Biochemist: The target is a PucR family transcriptional regulator from an unclassified Pseudomonas, possibly just one domain: MLGALADYDLQQGGQLQHTLRVFLEQNRAWQKSAQRLNVHKQTLVYRIRRIEEITGRSLDLTEDVAILRIAFCSAEIAGISGVSE

The starting antibody Fv, numbered sequentially along each chain, is: VH: DVQLQESGPSLVKPSQTLSLTCSVTGDSDDFPLVSWIRKFPGNRLEYMGYVLFNGNTGYNPSLKSRISITRDTSKNQYYLDLNSVTTEDTATYYCANSTLKYWGQGTLVTVSA VL: DIVLTQSPATLSVTPGNSVSLSCRASQSVNRSLHWYQQKSHESPRLLIKYASVLLSGIPSRFSGSGSGTDFTLSINSVETEDFGMYFCQQAFPQIKTFGGGTKLEIK

This is the structural model for those sequences.
Amino acid sequence: MLGALADYDLQQGGQLQHTLRVFLEQNRAWQKSAQRLNVHKQTLVYRIRRIEEITGRSLDLTEDVAILRIAFCSAEIAGISGVSE
Amino acid sequence: DVQLQESGPSLVKPSQTLSLTCSVTGDSDDFPLVSWIRKFPGNRLEYMGYVLFNGNTGYNPSLKSRISITRDTSKNQYYLDLNSVTTEDTATYYCANSTLKYWGQGTLVTVSA
Amino acid sequence: DIVLTQSPATLSVTPGNSVSLSCRASQSVNRSLHWYQQKSHESPRLLIKYASVLLSGIPSRFSGSGSGTDFTLSINSVETEDFGMYFCQQAFPQIKTFGGGTKLEIK
């Protein structure tokens, strides 16, 4: 699922994966996330809706948020392991 | 709560431009874009396109030579123009938010000589 | 272009019975498949988002399942207010498309 965002970002030159990471790190705080990303709040809303469409997960649901947080943790662990391997 | 309402003429002659307005009221974070959708007689739905808050658009390829979607941020209004209409453009026209959760009530537009 | 094929086109049912409506996509849409109900003279009403997430205020007799290309909307114990048109809709790619609809009518 994070792979689908990465693929979309590569093809379209987008920042959706990075946007999702920041949004989750800021506990889905709209204003703080927009400030951290240096974008207008409505740009952030648009990106989040695109992320939901691409991943098929709703950021309004605790279960889907947990799945996405775990996916980032797994990717970080794999990235560290990938460097070692 | 959020409300959308379509307005415009109910009758348009062939070859003319169909022009509709979507007025949005209420508070919602779900309006980075507004979409236009139409329903033909026979219950087929067609997504027509959208306009982003920054003015950028995306159009259904079947309509791209005839469609224009614009907005007026000061009035919170969104506009659909469909050029060179024919009787096959007779439909109920809706505007909706980015997630297609909030829809206007729809306006029937008949294209007839 | 992603084509959504809904079946059956018409489904006649006696209230109290359960039904399932099918939506098949021409290529994978992952879980980005939504279900709408439209009754006569009303706007479409979003019932289920992302294949299986029931919206607030929608009766629990509605449920959705599926992923990839094959999706199902189920209504347990159909009630008289459930008759009308049902549409599936995909949001991926950028231009959204709708299925042709299933008419649920009284038998």

Structural biologist: All structures and changes in binding here are predictions, not measurements.

Biochemist: What does the first step, heavy-chain Phe31Leu + Phe53Thr with light-chain Phe92Lys, do?

Structural biologist: It ranks far worse, with no reliable pose. In the parent, heavy-chain Phe31 grazes target Gln42, heavy-chain Phe53 rests on target Gln42 and Thr43, and light-chain Phe92 covers target Ile54. Losing three aromatic rings may remove too much packing.

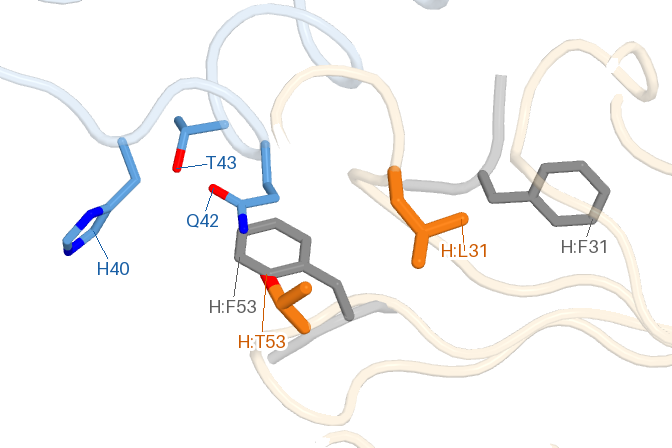
Heavy-chain Phe53Thr + Phe31Leu near target His40, Gln42 and Thr43, with old side chains gray, new ones orange and target residues blue. Here and below, any dashes link polar atoms that lie close in one sampled model; some don't hold up in repeat predictions, and the text doesn't count them.

Biochemist: Next, heavy-chain Pro32Val with light-chain Val53Glu + Gln94Gly?

Structural biologist: Predicted affinity decreases sharply, and the placement is uncertain. Heavy-chain Pro32 normally sits against target Val45 and Tyr46, while light-chain Val53 meets target Leu61. A charge may suit that leucine poorly, but the mutations can't be separated.

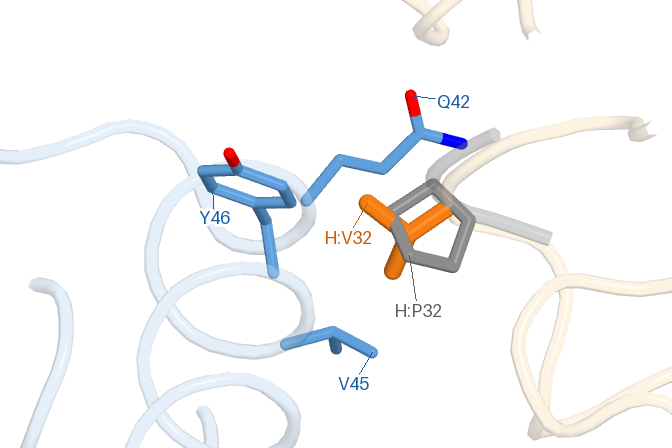
Heavy-chain Pro32Val, overlaid on the parent's pose, with target Gln42, Val45 and Tyr46.

Biochemist: And light-chain Val53Asn + Gln94Asp?

Structural biologist: The predicted effect is strongly negative, without a dependable pose. The parent's valine packs against target Leu61, and its glutamine only brushes target Arg50. Those contacts don't explain so large a drop.

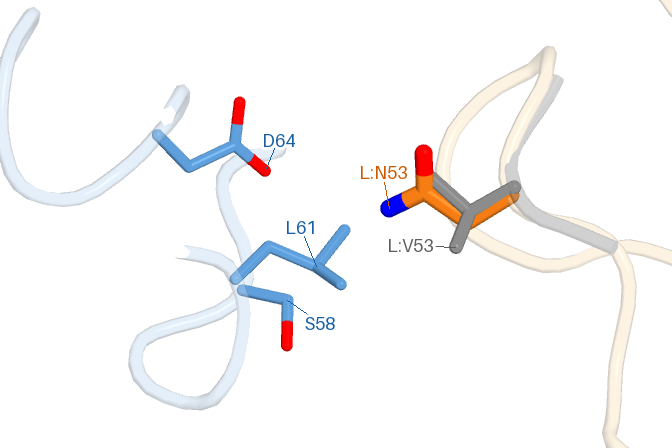
Light-chain Val53Asn beside target Ser58, Leu61 and Asp64.

Biochemist: What about heavy-chain Pro32Ala with light-chain Pro93Ser + Gln94Asp?

Structural biologist: This ranks better and becomes the parent. The alanine keeps target Val45 but releases Tyr46; the serine and aspartate skim target Arg50. Light-chain Phe92 gains a backbone hydrogen bond to that arginine, light-chain Asn30 switches its bond from target Thr55 to Ile54, and light-chain Lys49 loses its salt bridge to target Asp60. Replacing two prolines may let the loops settle differently.

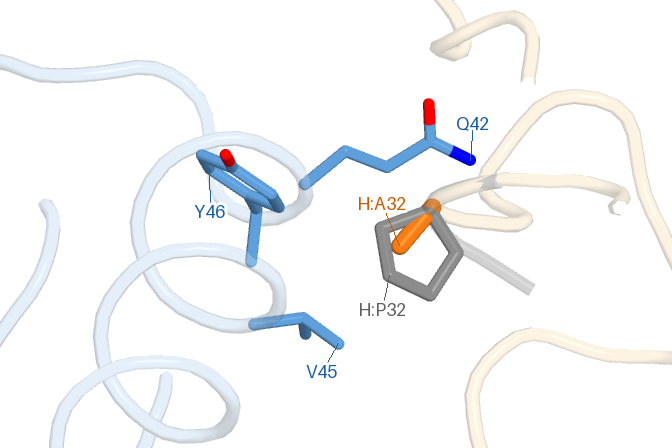
Heavy-chain Pro32Ala with target Gln42, Val45 and Tyr46.

Biochemist: From there, heavy-chain Leu52Tyr with light-chain Ala91Pro + Asp94Lys?

Structural biologist: It ranks much worse, and no convincing complex emerges. Heavy-chain Leu52 and light-chain Ala91 pack against target Tyr46 and Glu53, respectively, in the parent. Tyrosine could crowd the former site, proline could distort its loop, and lysine could repel target Arg50.

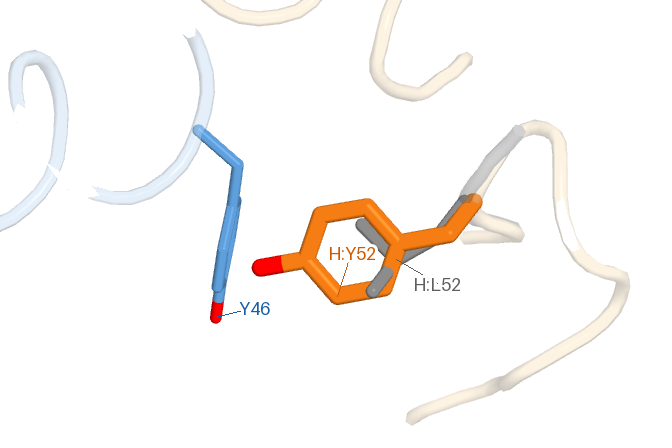
Heavy-chain Leu52Tyr, overlaid on the parent's pose, beside target Tyr46.

Biochemist: How about heavy-chain Asp29Thr + Tyr50Arg with light-chain Phe92Asn?

Structural biologist: Predicted affinity decreases steeply, leaving the pose unresolved. The parent's heavy-chain Asp29 makes a backbone hydrogen bond with target Gln42, and heavy-chain Tyr50 grazes target Tyr46. Asparagine probably covers target Ile54 less well than phenylalanine, though any of the three could matter.

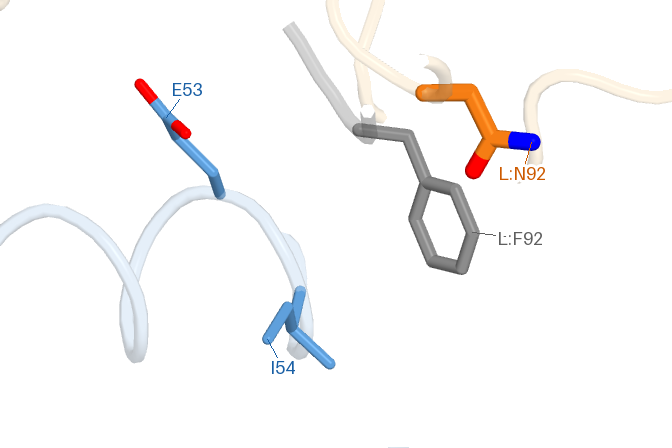
Light-chain Phe92Asn near target Glu53 and Ile54.

Biochemist: And heavy-chain Phe31Val + Val34Trp + Leu100Met?

Structural biologist: The predicted effect is positive, so all three carry forward. Where phenylalanine only brushed target Gln42, valine packs against it and makes a backbone hydrogen bond. Heavy-chain Asp30 and Ala32 gain packing on target Val45 and Gln42, respectively. The loop seems to sit closer, perhaps helped indirectly by the tryptophan or methionine, neither of which steadily touches the target.

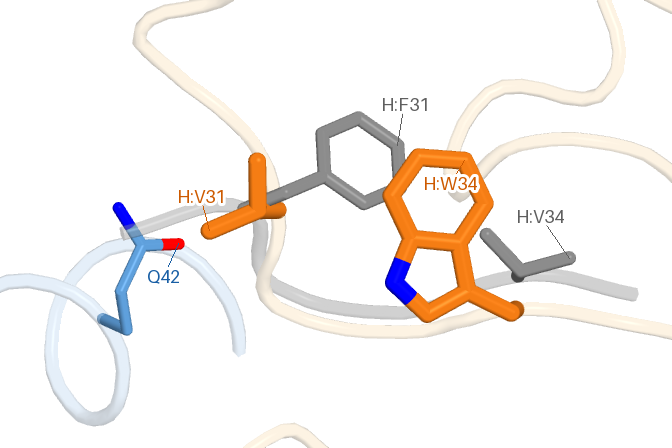
Heavy-chain Phe31Val + Val34Trp with target Gln42.

Biochemist: Then heavy-chain Asp29Ser + Phe53Asn with light-chain Tyr50Arg?

Structural biologist: That ranks far worse and has no trustworthy pose. Two rings disappear: heavy-chain Phe53, which lies against target His40 and Gln42, and light-chain Tyr50, which spans target Glu52, Glu53, Gly56 and Ser58. Their broad surfaces may be hard to replace.

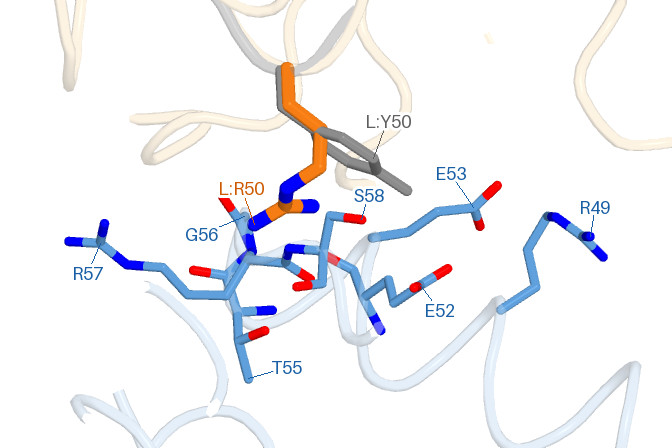
Light-chain Tyr50Arg, overlaid on the parent's pose, near target Arg49, Glu52, Glu53 and Gly56.

Biochemist: What happens with heavy-chain Asp30Tyr + Ser98Leu and light-chain Tyr50Met?

Structural biologist: The predicted effect is heavily negative, with no settled placement. Tyrosine cannot reproduce heavy-chain Asp30's salt bridge to target Arg49, leucine adds bulk near that arginine, and the light-chain ring goes again. Any of these could contribute.

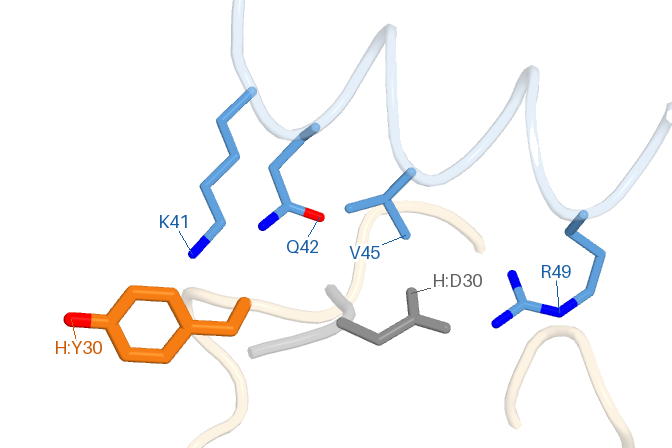
Heavy-chain Asp30Tyr, overlaid on the parent's pose, with target Lys41, Gln42, Val45 and Arg49.

Biochemist: And heavy-chain Phe53Thr + Ser98Glu?

Structural biologist: Predicted affinity decreases greatly. Threonine keeps target Gln42 but loses His40. Glutamate packs against target Arg49, while heavy-chain Asp30 leaves that arginine and Val45 to pair with target Lys41. Heavy-chain Val31 also stops packing on target Gln42. The added acid may displace the existing one.

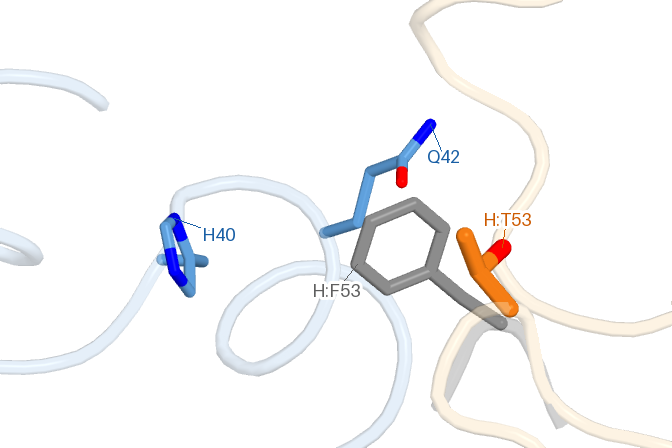
Heavy-chain Phe53Thr with target His40 and Gln42.

Biochemist: How does light-chain Tyr50Gln + Ala91Val fare?

Structural biologist: It ranks far worse. Glutamine hydrogen-bonds to the backbone of target Glu52 and Arg57, but retains only Gly56 from the tyrosine's packing. Valine keeps target Glu53 and adds a backbone bond to Arg50. Light-chain Asp94 bonds to target Tyr8, while light-chain Val53 loses target Leu61. The extra hydrogen bonds apparently don't repay the lost packing.

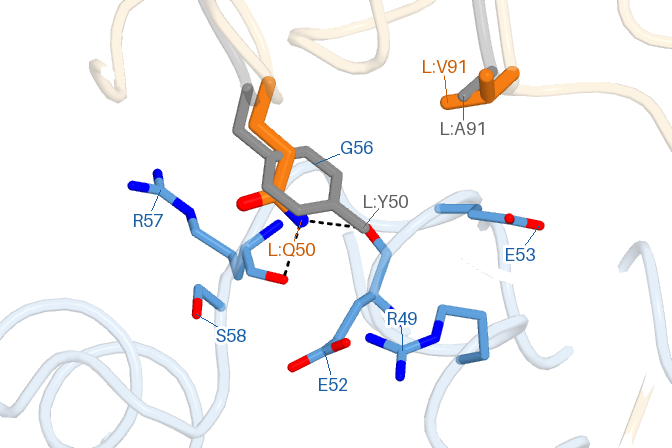
Light-chain Tyr50Gln + Ala91Val near target Glu52, Glu53, Gly56 and Arg57.

Biochemist: Next, heavy-chain Ala32Tyr + Tyr50Ala with light-chain Phe92His?

Structural biologist: The predicted effect is strongly negative. Histidine preserves the phenylalanine's contacts, and the new alanine loses only a faint touch on target Tyr46. Heavy-chain Tyr32 reaches target Arg49, but backbone bonds from heavy-chain positions 29, 31 and 32 to target Gln42 all vanish. The larger side chain plausibly props the loop away.

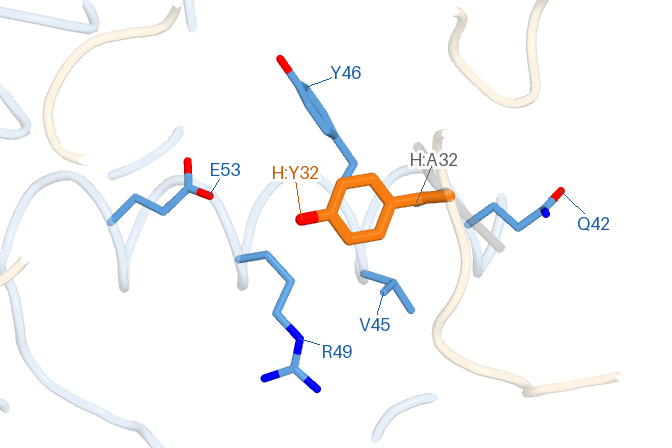
Heavy-chain Ala32Tyr with target Gln42, Val45, Tyr46, Arg49 and Glu53.

Biochemist: What of heavy-chain Asp30Tyr + Ala32Val with light-chain Arg31Glu?

Structural biologist: Predicted affinity decreases sharply, with no credible pose. Glutamate might relieve repulsion from target Arg57, but the parent's arginine also packs there and bonds to the backbone of target Gly56. Meanwhile, the heavy chain gives up its salt bridge to target Arg49 and enlarges a closely packed alanine.

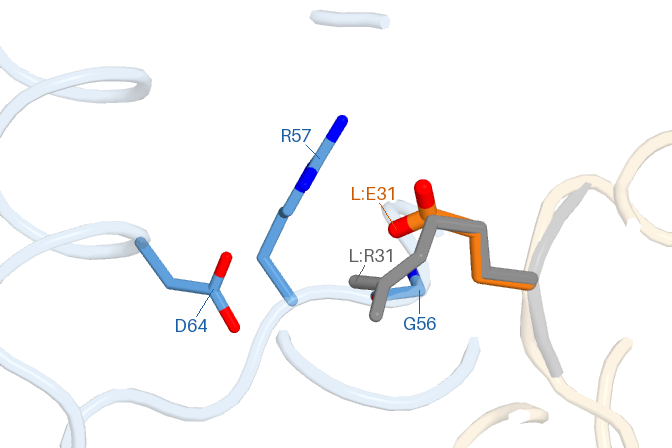
Light-chain Arg31Glu, overlaid on the parent's pose, with target Gly56, Arg57 and Asp64.

Biochemist: And light-chain Ser32Ile + Tyr50Leu + Phe92Tyr?

Structural biologist: This ranks much worse, and the docking is uncertain. Isoleucine lacks the hydroxyl that serine can offer target Glu53's backbone, leucine lacks tyrosine's flat face, and the new tyrosine puts a polar group near target Ile54. Their shares are unknown.

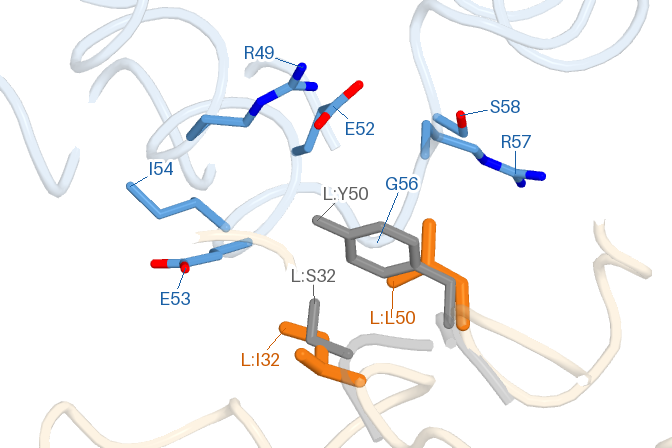
Light-chain Tyr50Leu + Ser32Ile near target Glu52, Glu53, Ile54 and Gly56.

Biochemist: What about light-chain Val53Asn + Asp94Asn?

Structural biologist: Predicted affinity increases, making this the parent. Light-chain Asn94 packs against and hydrogen-bonds to target Arg50, which aspartate merely grazed, so fit may matter more than charge here. Light-chain Asn53 keeps target Leu61, though light-chain Tyr50 loses target Ser58. Val53Asn also appears in the third step's drop, so its effect seems to depend on its surroundings.

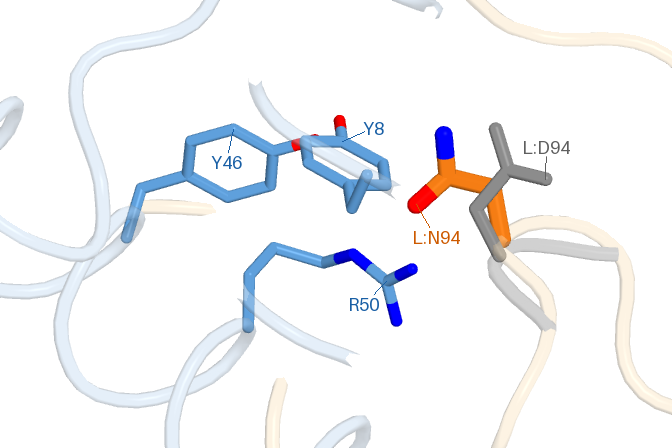
Light-chain Asp94Asn with target Tyr8, Tyr46 and Arg50.

Biochemist: And heavy-chain Asp30Ser + Thr99Leu with light-chain Ser32Lys?

Structural biologist: It ranks far worse, with no reliable placement. The heavy-chain mutations alter two partners of target Arg49, removing the salt bridge. Lysine may be too long where light-chain Ser32 nestles against target Glu53, despite the complementary charge.

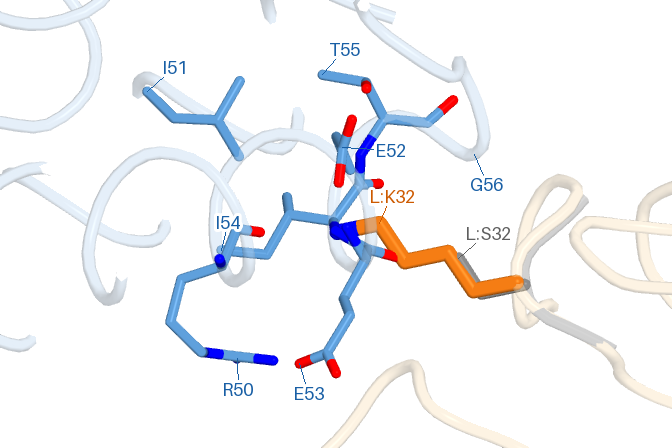
Light-chain Ser32Lys, overlaid on the parent's pose, near target Glu52, Glu53 and Ile54.

Biochemist: Which design is best overall?

Structural biologist: The one carrying heavy-chain Phe31Val + Pro32Ala + Val34Trp + Leu100Met and light-chain Val53Asn + Pro93Ser + Gln94Asn. It ranks far better than the start, with a moderately confident predicted interface: VH: DVQLQESGPSLVKPSQTLSLTCSVTGDSDDVALWSWIRKFPGNRLEYMGYVLFNGNTGYNPSLKSRISITRDTSKNQYYLDLNSVTTEDTATYYCANSTMKYWGQGTLVTVSA VL: DIVLTQSPATLSVTPGNSVSLSCRASQSVNRSLHWYQQKSHESPRLLIKYASNLLSGIPSRFSGSGSGTDFTLSINSVETEDFGMYFCQQAFSNIKTFGGGTKLEIK

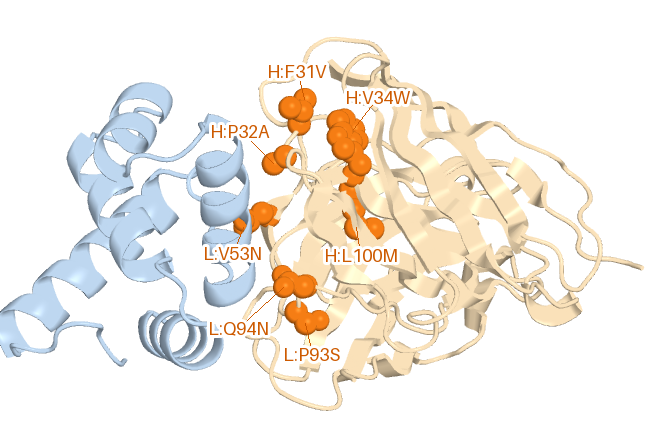
The final complex, with the target pale blue, the binder pale orange and side chains that differ from the start as orange spheres.

Biochemist: So what does this target want?

Structural biologist: On the heavy chain, the predictions favor compact Val31 and Ala32, with their backbone close to target Gln42. They favor acidic Asp30 and Thr99 at target Arg49, hydrophobic Leu33 and Leu52 on target Tyr46, and aromatic Phe53 over target His40 to Thr43.

On the light chain, they favor aromatic Tyr50 across target Glu52, Glu53 and Gly56, and Phe92 on target Ile54. Small Ser32 and Ala91 and positive Lys96 surround target Glu53, Asn30 and Arg31 bond to the target's backbone, and a neutral amide at position 94 meets target Arg50.

They disfavor bulk at either chain's position 32, losing heavy-chain Asp30, and replacing heavy-chain Phe53 or light-chain Tyr50 and Phe92. Since mutations always come in groups, each single-position preference remains an inference.